The antibody covers a surface near the N-terminus of a bacterial FeoA-like protein (Terrabacteria group), where a short hydrophobic helix runs into a loop bearing both acidic and basic side chains.

Target sequence: MPLFLAPLETKIRIAKILTDEKTKHHLLNLGLCVGTEVTVVSHSANDLIIKVLDTTLALNKDTALKIIVA

Starting antibody Fv: VH: EVHLQQSGPELVKPGASVKMSCKTSGYTSTYSSIHWMKQSHGKSLEWIGGIDTELGFATYNQKFKVRATLTVGRSSSTAYMDLRSLTSEDSAVYYCVRRTQNPDEAIIVWGAGTTVTVSS VL: DIVLTQSPGSLTVSLGQRATISCRASESLGTGGYNSLHWYQQKPGQSPKLLIYRASNLAFGIPARFNGSGSGTDFALTINPVEADDVATYFCQQTAEFPWTFGGGTKLEIK

Structure prediction before any mutation:
Amino acid sequence: MPLFLAPLETKIRIAKILTDEKTKHHLLNLGLCVGTEVTVVSHSANDLIIKVLDTTLALNKDTALKIIVA
Amino acid sequence: EVHLQQSGPELVKPGASVKMSCKTSGYTSTYSSIHWMKQSHGKSLEWIGGIDTELGFATYNQKFKVRATLTVGRSSSTAYMDLRSLTSEDSAVYYCVRRTQNPDEAIIVWGAGTTVTVSS
Amino acid sequence: DIVLTQSPGSLTVSLGQRATISCRASESLGTGGYNSLHWYQQKPGQSPKLLIYRASNLAFGIPARFNGSGSGTDFALTINPVEADDVATYFCQQTAEFPWTFGGGTKLEIK
């Protein structure tokens, strides 16, 4: 399931990151890698706000569509 | 104003497969998912799985993963569930449920259900 | 899997009285700043109808005599006052983690 399409209230885990390597490295620096637990906090047409432990992050739609969760 | 139209009742023999449909009509927002619930007579509900309506990624309850397949026809606004290797324990009402990803539209809409009867 | 335990299994009250239905989760449902627990009403021959979402929010068109409360692992649905139209089975559902699960249900009857 793409992260961008995930339900707002369900705890989910990153299974794959299908972005380019530059973006994948940037996500790793933000603490987002395979196995990371995330929860979607809010969702708009083009933006996704997620929570990773105690940290809140914003992702654009294009990036969030390329992060696969389970 | 959103309605889910489920396919009609099914009477099948043990070992058969059934494919049921869930068509969304009326106003639809951008992103949603269709979830399938099983309810045996006089019992509670079980979540079978869900599928997003945009890209068709499915998530399954492990209990049903081997025998259930979820698909979407995006151009027809129709979700499908194929349930295989049916036994008498699969006799139930199967509901489709639409959930939106938009917080301003935290709407949960249920279909009327598809009754499946597995006769011995 | 998160197990939801509803109590009581059935409940008989007089018209105009208060009915309280409990739902206890085997794990905390407070995920992402939400208590991801929902309440449904189901009448015979009908699909479930959403009453309460995220523990305490009234769904569209639901009268204020329905009230959801609780957090973490302990949740309640209160109906006050109970009316004749409230004869139904009530279910809690969690969406805090996959697989999504339901409580066993509570039948409400009126004396």

All structures and binding effects here come from computation, not measurement. Each chain is numbered sequentially; antibody residues are marked VH or VL, and unmarked residues are the target's. Each variant is built on the incumbent, the best design so far, and replaces it only if favored.

Q: VL T95 hydrogen-bonds through its backbone to T10, and VL F98 rests on P7, T10 and I12. What does VL T95D/F98W do?

A: Predicted binding is greatly reduced, with no reliable pose. Aspartate may repel E9, or tryptophan may be too large.

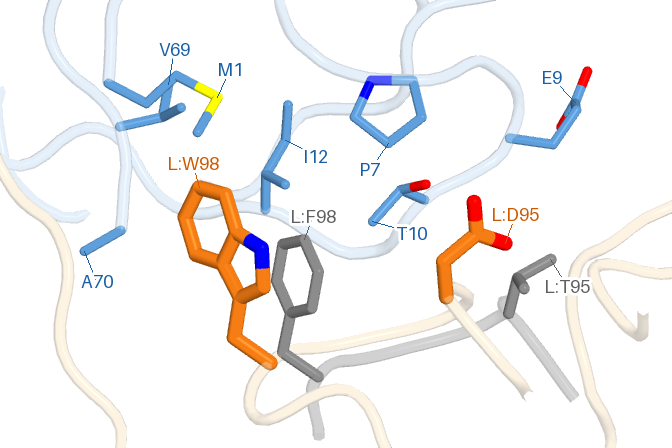
VL T95D/F98W near P7, E9, T10 and I12, with old side chains gray, new ones orange and target residues blue. The close-ups each come from a single predicted structure, whose polar contacts are dashed; the text goes by what most predictions agree on, which may be fewer bonds.

Q: VH F57 touches M1 and P2, VL S36 hydrogen-bonds to the E9 backbone, and VL F98 covers P7, T10 and I12. What about VH F57H with VL S36A/F98R?

A: The calculation strongly disfavors it and cannot place the antibody confidently. Putting a charge on a largely nonpolar patch is one plausible cause.

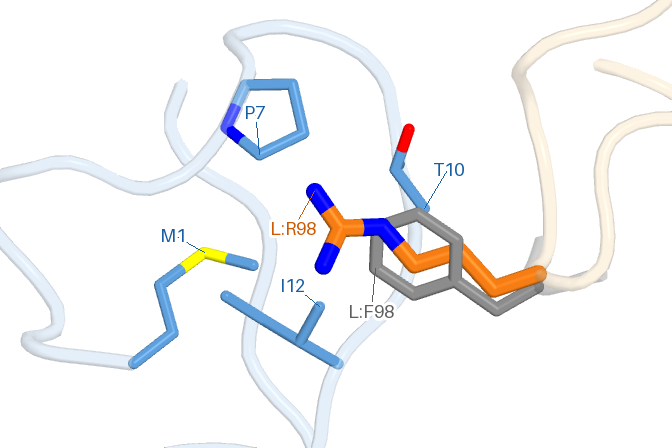
VL F98R, overlaid on the earlier pose, with M1, P7, T10 and I12.

Q: VH L55 lies against L5. Does the larger VH L55F change anything?

A: Predicted binding is essentially unchanged. The ring keeps L5 and also reaches L65, so extra contact need not bring a gain.

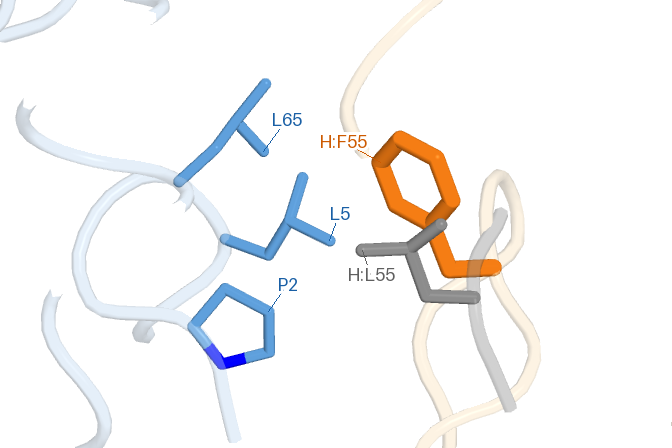
VH L55F beside P2, L5 and L65.

Q: VL W100 packs against P7 and hydrogen-bonds to T10. How does VL W100Q fare?

A: It is expected to hurt badly, and no dependable pose emerges. Glutamine can still donate a hydrogen bond, suggesting that the broad ring against proline is what matters.

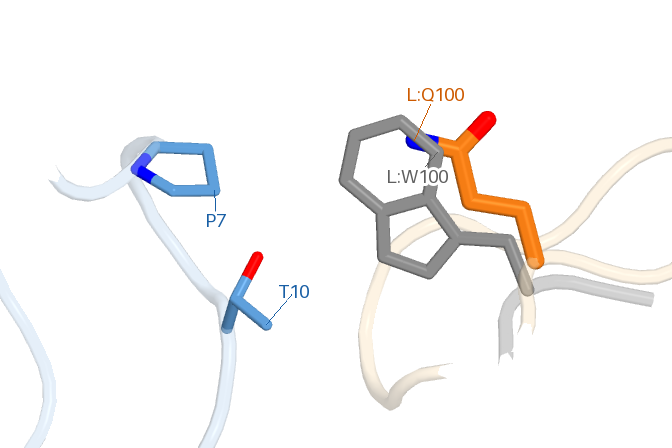
VL W100Q beside P7 and T10.

Q: VH F57I with VL W100T replaces the rings on M1 and P2 and on P7 and T10. What follows?

A: Predicted binding falls sharply, leaving the pose uncertain. Smaller, branched side chains probably cover less surface, though neither mutation is tested alone.

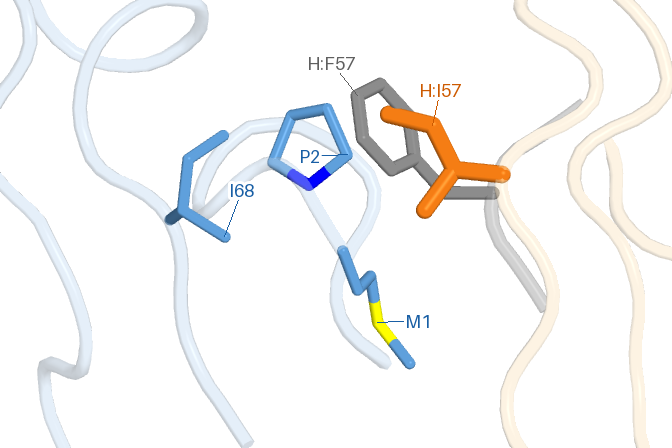
VH F57I, overlaid on the earlier pose, with M1, P2 and I68.

Q: Suppose those same contacts go to histidines, in VH F57H with VL W100H?

A: This is disfavored, though less severely. The pose remains unreliable, but a small ring may preserve some of the original packing.

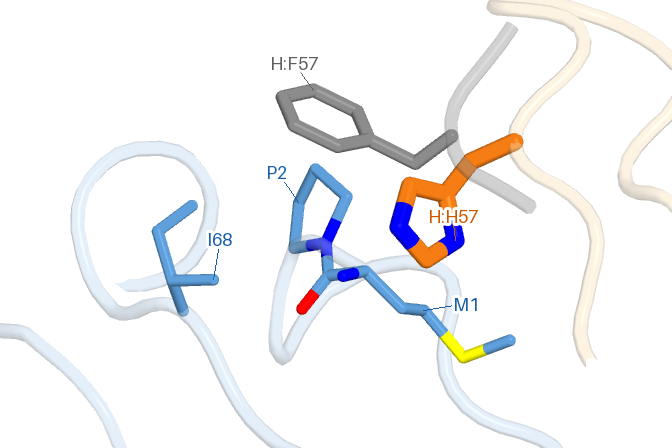
VH F57H beside M1, P2 and I68.

Q: VH Y31 touches F4, L5 and H43 and hydrogen-bonds to K61. VH Q101 meets H43 and the L5 and A6 backbone, while VL G32 grazes T39 and V41. What of VH Y31R/Q101E with VL G32A?

A: Predicted binding is improved, and this becomes the incumbent. Arginine hydrogen-bonds to H43 and the F4 and L5 backbone. Glutamate shifts onto P7 and L8, bonding to the L8 backbone, and alanine meets T39 and K51. Better pairing with exposed backbone may explain the gain, but the credit belongs to the set.

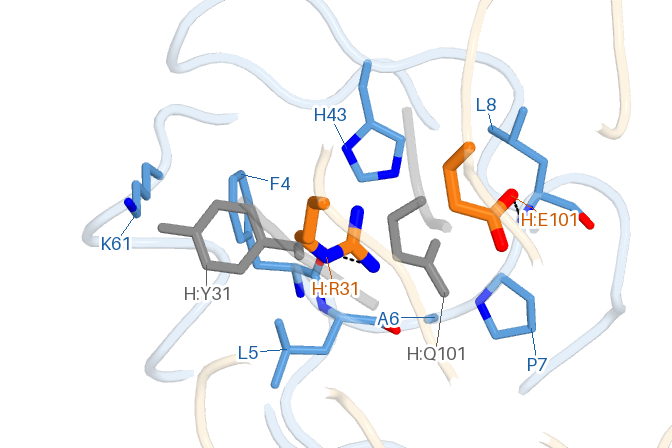
VH Y31R/Q101E with F4, L5, P7, L8 and H43.

Q: VL Y34 lies on E9 and hydrogen-bonds to the V41 backbone; VL A96 pairs backbone to backbone with K11. What does VL Y34M/A96M bring?

A: It is expected to hurt. Both methionines find packing, but the V41 hydrogen bond disappears, as does the salt bridge from VL E97 to K11. The added nonpolar contact apparently does not compensate.

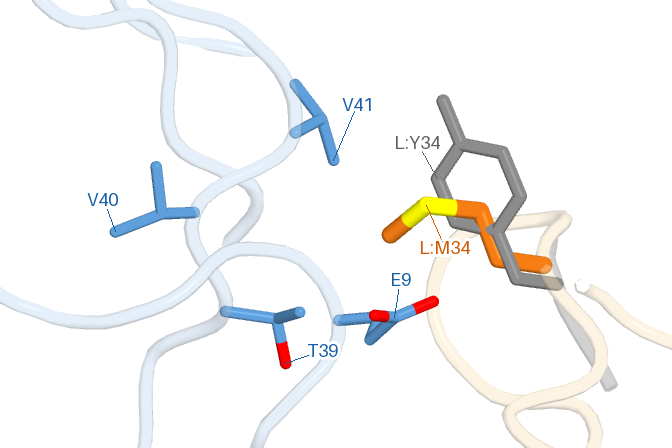
VL Y34M beside E9, T39 and V41.

Q: VL Y34V/S36N changes that tyrosine and the serine holding the E9 backbone. Which way does it go?

A: The calculation shows no real preference, so the incumbent stays. Valine still touches E9, and asparagine keeps serine's hydrogen bond. The V41 bond is lost here too, so it seems dispensable.

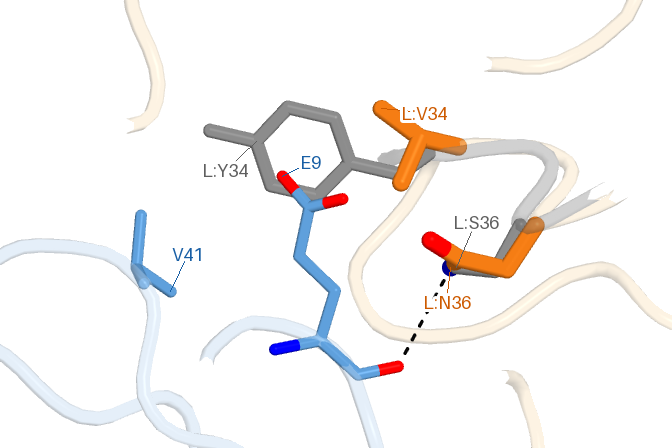
VL Y34V/S36N beside E9 and V41.

Q: VH R31 holds F4, L5 and H43, VH E101 holds P7 and L8, and VL T95 bonds to T10. What happens with VH R31Y/E101M and VL T95S?

A: Predicted binding is reduced. Tyrosine regains K61 and serine adds a hydrogen bond to E9, while methionine settles on L5, A6 and H43. Losing the VH bonds to the target backbone probably outweighs these additions.

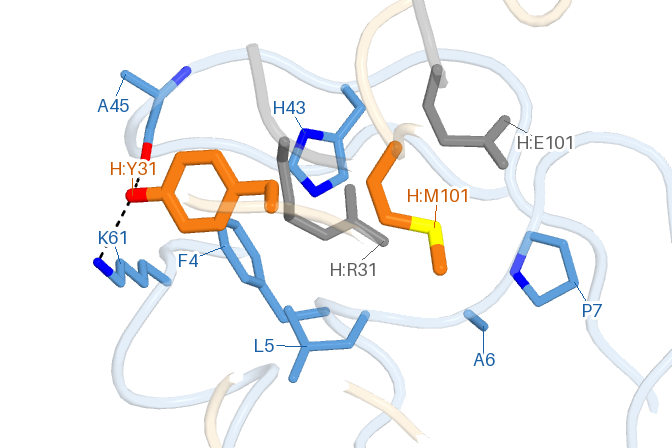
VH R31Y/E101M with F4, L5, A6, H43 and K61.

Q: VL A32 sits against T39 and K51. What if it changes along with the same arginine and threonine, in VH R31L with VL A32F/T95W?

A: The variant is heavily disfavored and has no trustworthy pose. The large rings may crowd the interface, and leucine cannot supply arginine's hydrogen bonds.

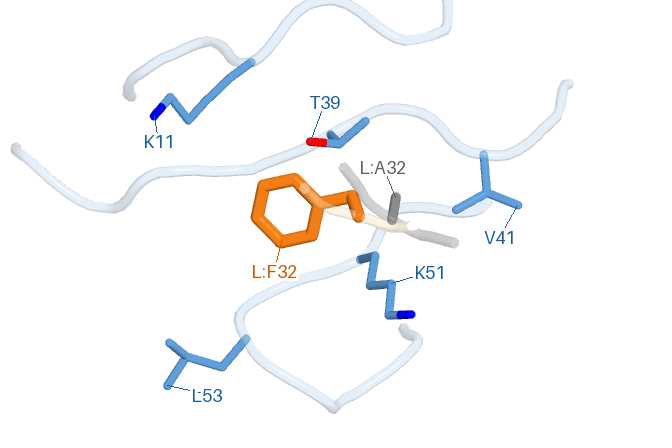
VL A32F beside K11, T39, V41 and K51.

Q: VH A106 makes no lasting target contact, and VL T31 touches K11 and T39. How about VH A106L with VL T31V?

A: The calculation favors the pair, and both are carried forward. Valine spreads across E9, T10, K11 and T39, although the VL E97 salt bridge is lost. Broader packing is a likely reason, but leucine, still off the target, could contribute indirectly.

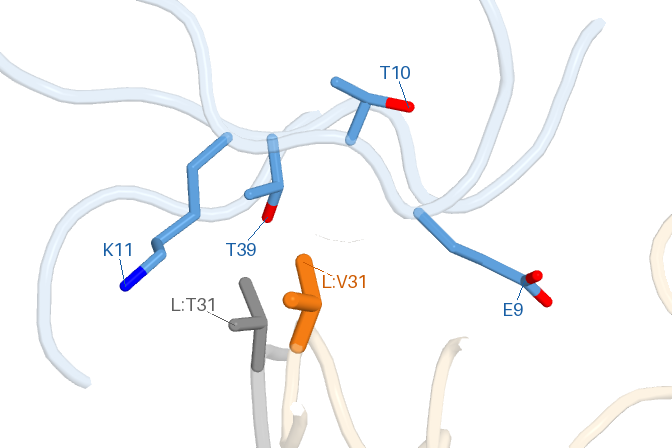
VL T31V with E9, T10, K11 and T39.

Q: VH R31 now engages F4, L5, A6 and H43, VL V31 covers E9 through K11 and T39, and VL A32 skims T39, V41 and K51. What comes of restoring the starting residues with VH R31Y and VL V31T/A32G?

A: Predicted binding drops, even though the VL E97 salt bridge returns. Tyrosine touches only F4, threonine loses T39, and glycine just brushes it. The loss of arginine's hydrogen bonds may again be part of the cost.

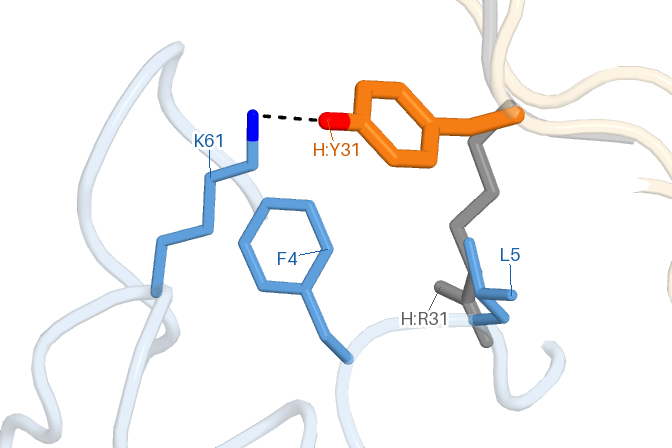
VH R31Y, with the old binder overlaid on the new pose, beside F4, L5 and K61.

Q: VH N102 only brushes L8. Does VH N102S matter?

A: Predicted binding stays about level. Serine is just as loosely engaged with L8, as might be expected at the rim of an interface.

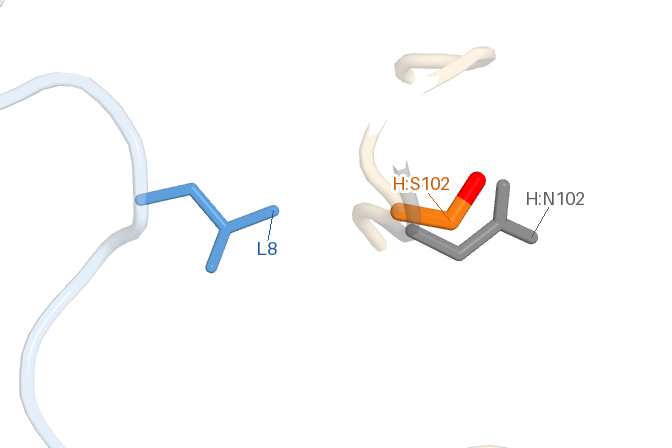
VH N102S beside L8.

Q: VH E101 holds P7 and L8, VL E97 grazes T10, and VL F98 covers M1, P7, T10 and I12. What does VH E101A with VL E97D/F98I do?

A: It is expected to hurt greatly, and no convincing pose is found. Alanine cannot make glutamate's hydrogen bond and isoleucine lacks the flat ring; either loss could be responsible.

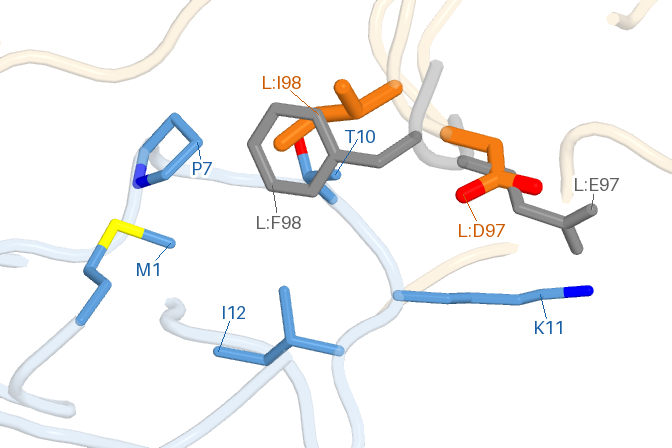
VL E97D/F98I with M1, P7, T10, K11 and I12.

Q: VL Y34 now rests on E9 alone. What is the effect of VL Y34K?

A: Predicted binding is greatly improved, making this the incumbent. Lysine keeps the packing against E9 and adds a salt bridge to it. Because the mutation stands alone, the gain is its own, most likely through a charge pairing that tyrosine, methionine and valine cannot offer.

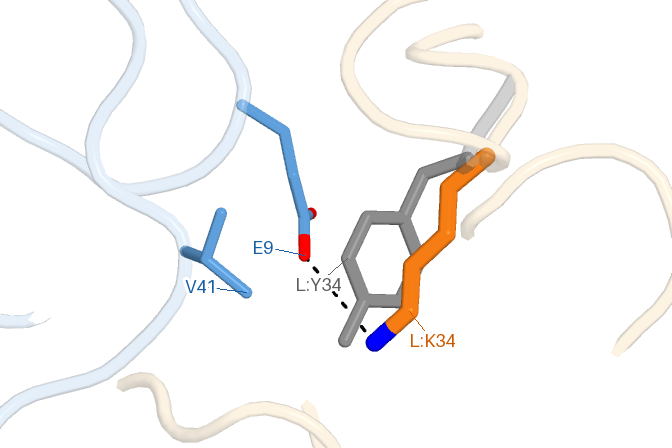
VL Y34K beside E9 and V41.

The best design overall carries VH Y31R/Q101E/A106L and VL T31V/G32A/Y34K, and its predicted binding is far better than that of the starting antibody.

Final sequence: VH: EVHLQQSGPELVKPGASVKMSCKTSGYTSTRSSIHWMKQSHGKSLEWIGGIDTELGFATYNQKFKVRATLTVGRSSSTAYMDLRSLTSEDSAVYYCVRRTENPDELIIVWGAGTTVTVSS VL: DIVLTQSPGSLTVSLGQRATISCRASESLGVAGKNSLHWYQQKPGQSPKLLIYRASNLAFGIPARFNGSGSGTDFALTINPVEADDVATYFCQQTAEFPWTFGGGTKLEIK

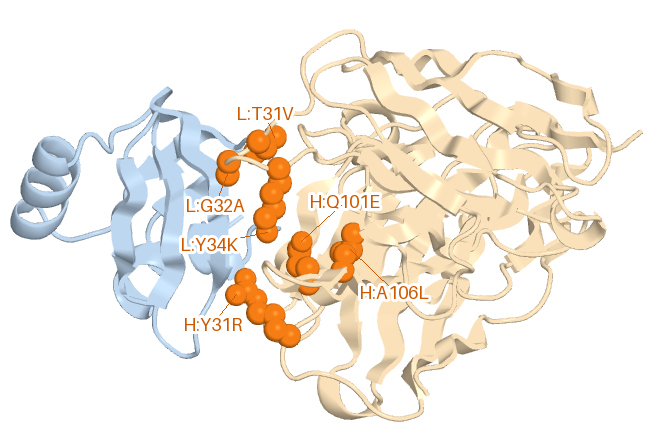
The whole final complex, with the target pale blue, the antibody pale orange and the mutated side chains as orange spheres.

The predictions favor a binder that grips the target loop from P7 to I12. Around E9 they prefer positive charge, supplied by VL K34 and VL R54, with VL S36 bonding to the backbone. Over P7 and T10 they favor the aromatic VL W100 and probably VL F98, which is never changed alone. VL T95 and VL A96 hold T10 and K11 through their backbones, and no variant enlarging them is favored.

Around the helix and L8, the favored combination has hydrogen-bonding side chains at VH R31 and VH E101, with nonpolar VH L55 and VH F57 covering L5. Small nonpolar residues, VL V31 and VL A32, appear to suit the edge by T39. The calculations argue against removing the central rings, putting charge on the nonpolar patch, or adding bulk at VL 32 and VL 95, though only the loss of VL W100 is tested in isolation.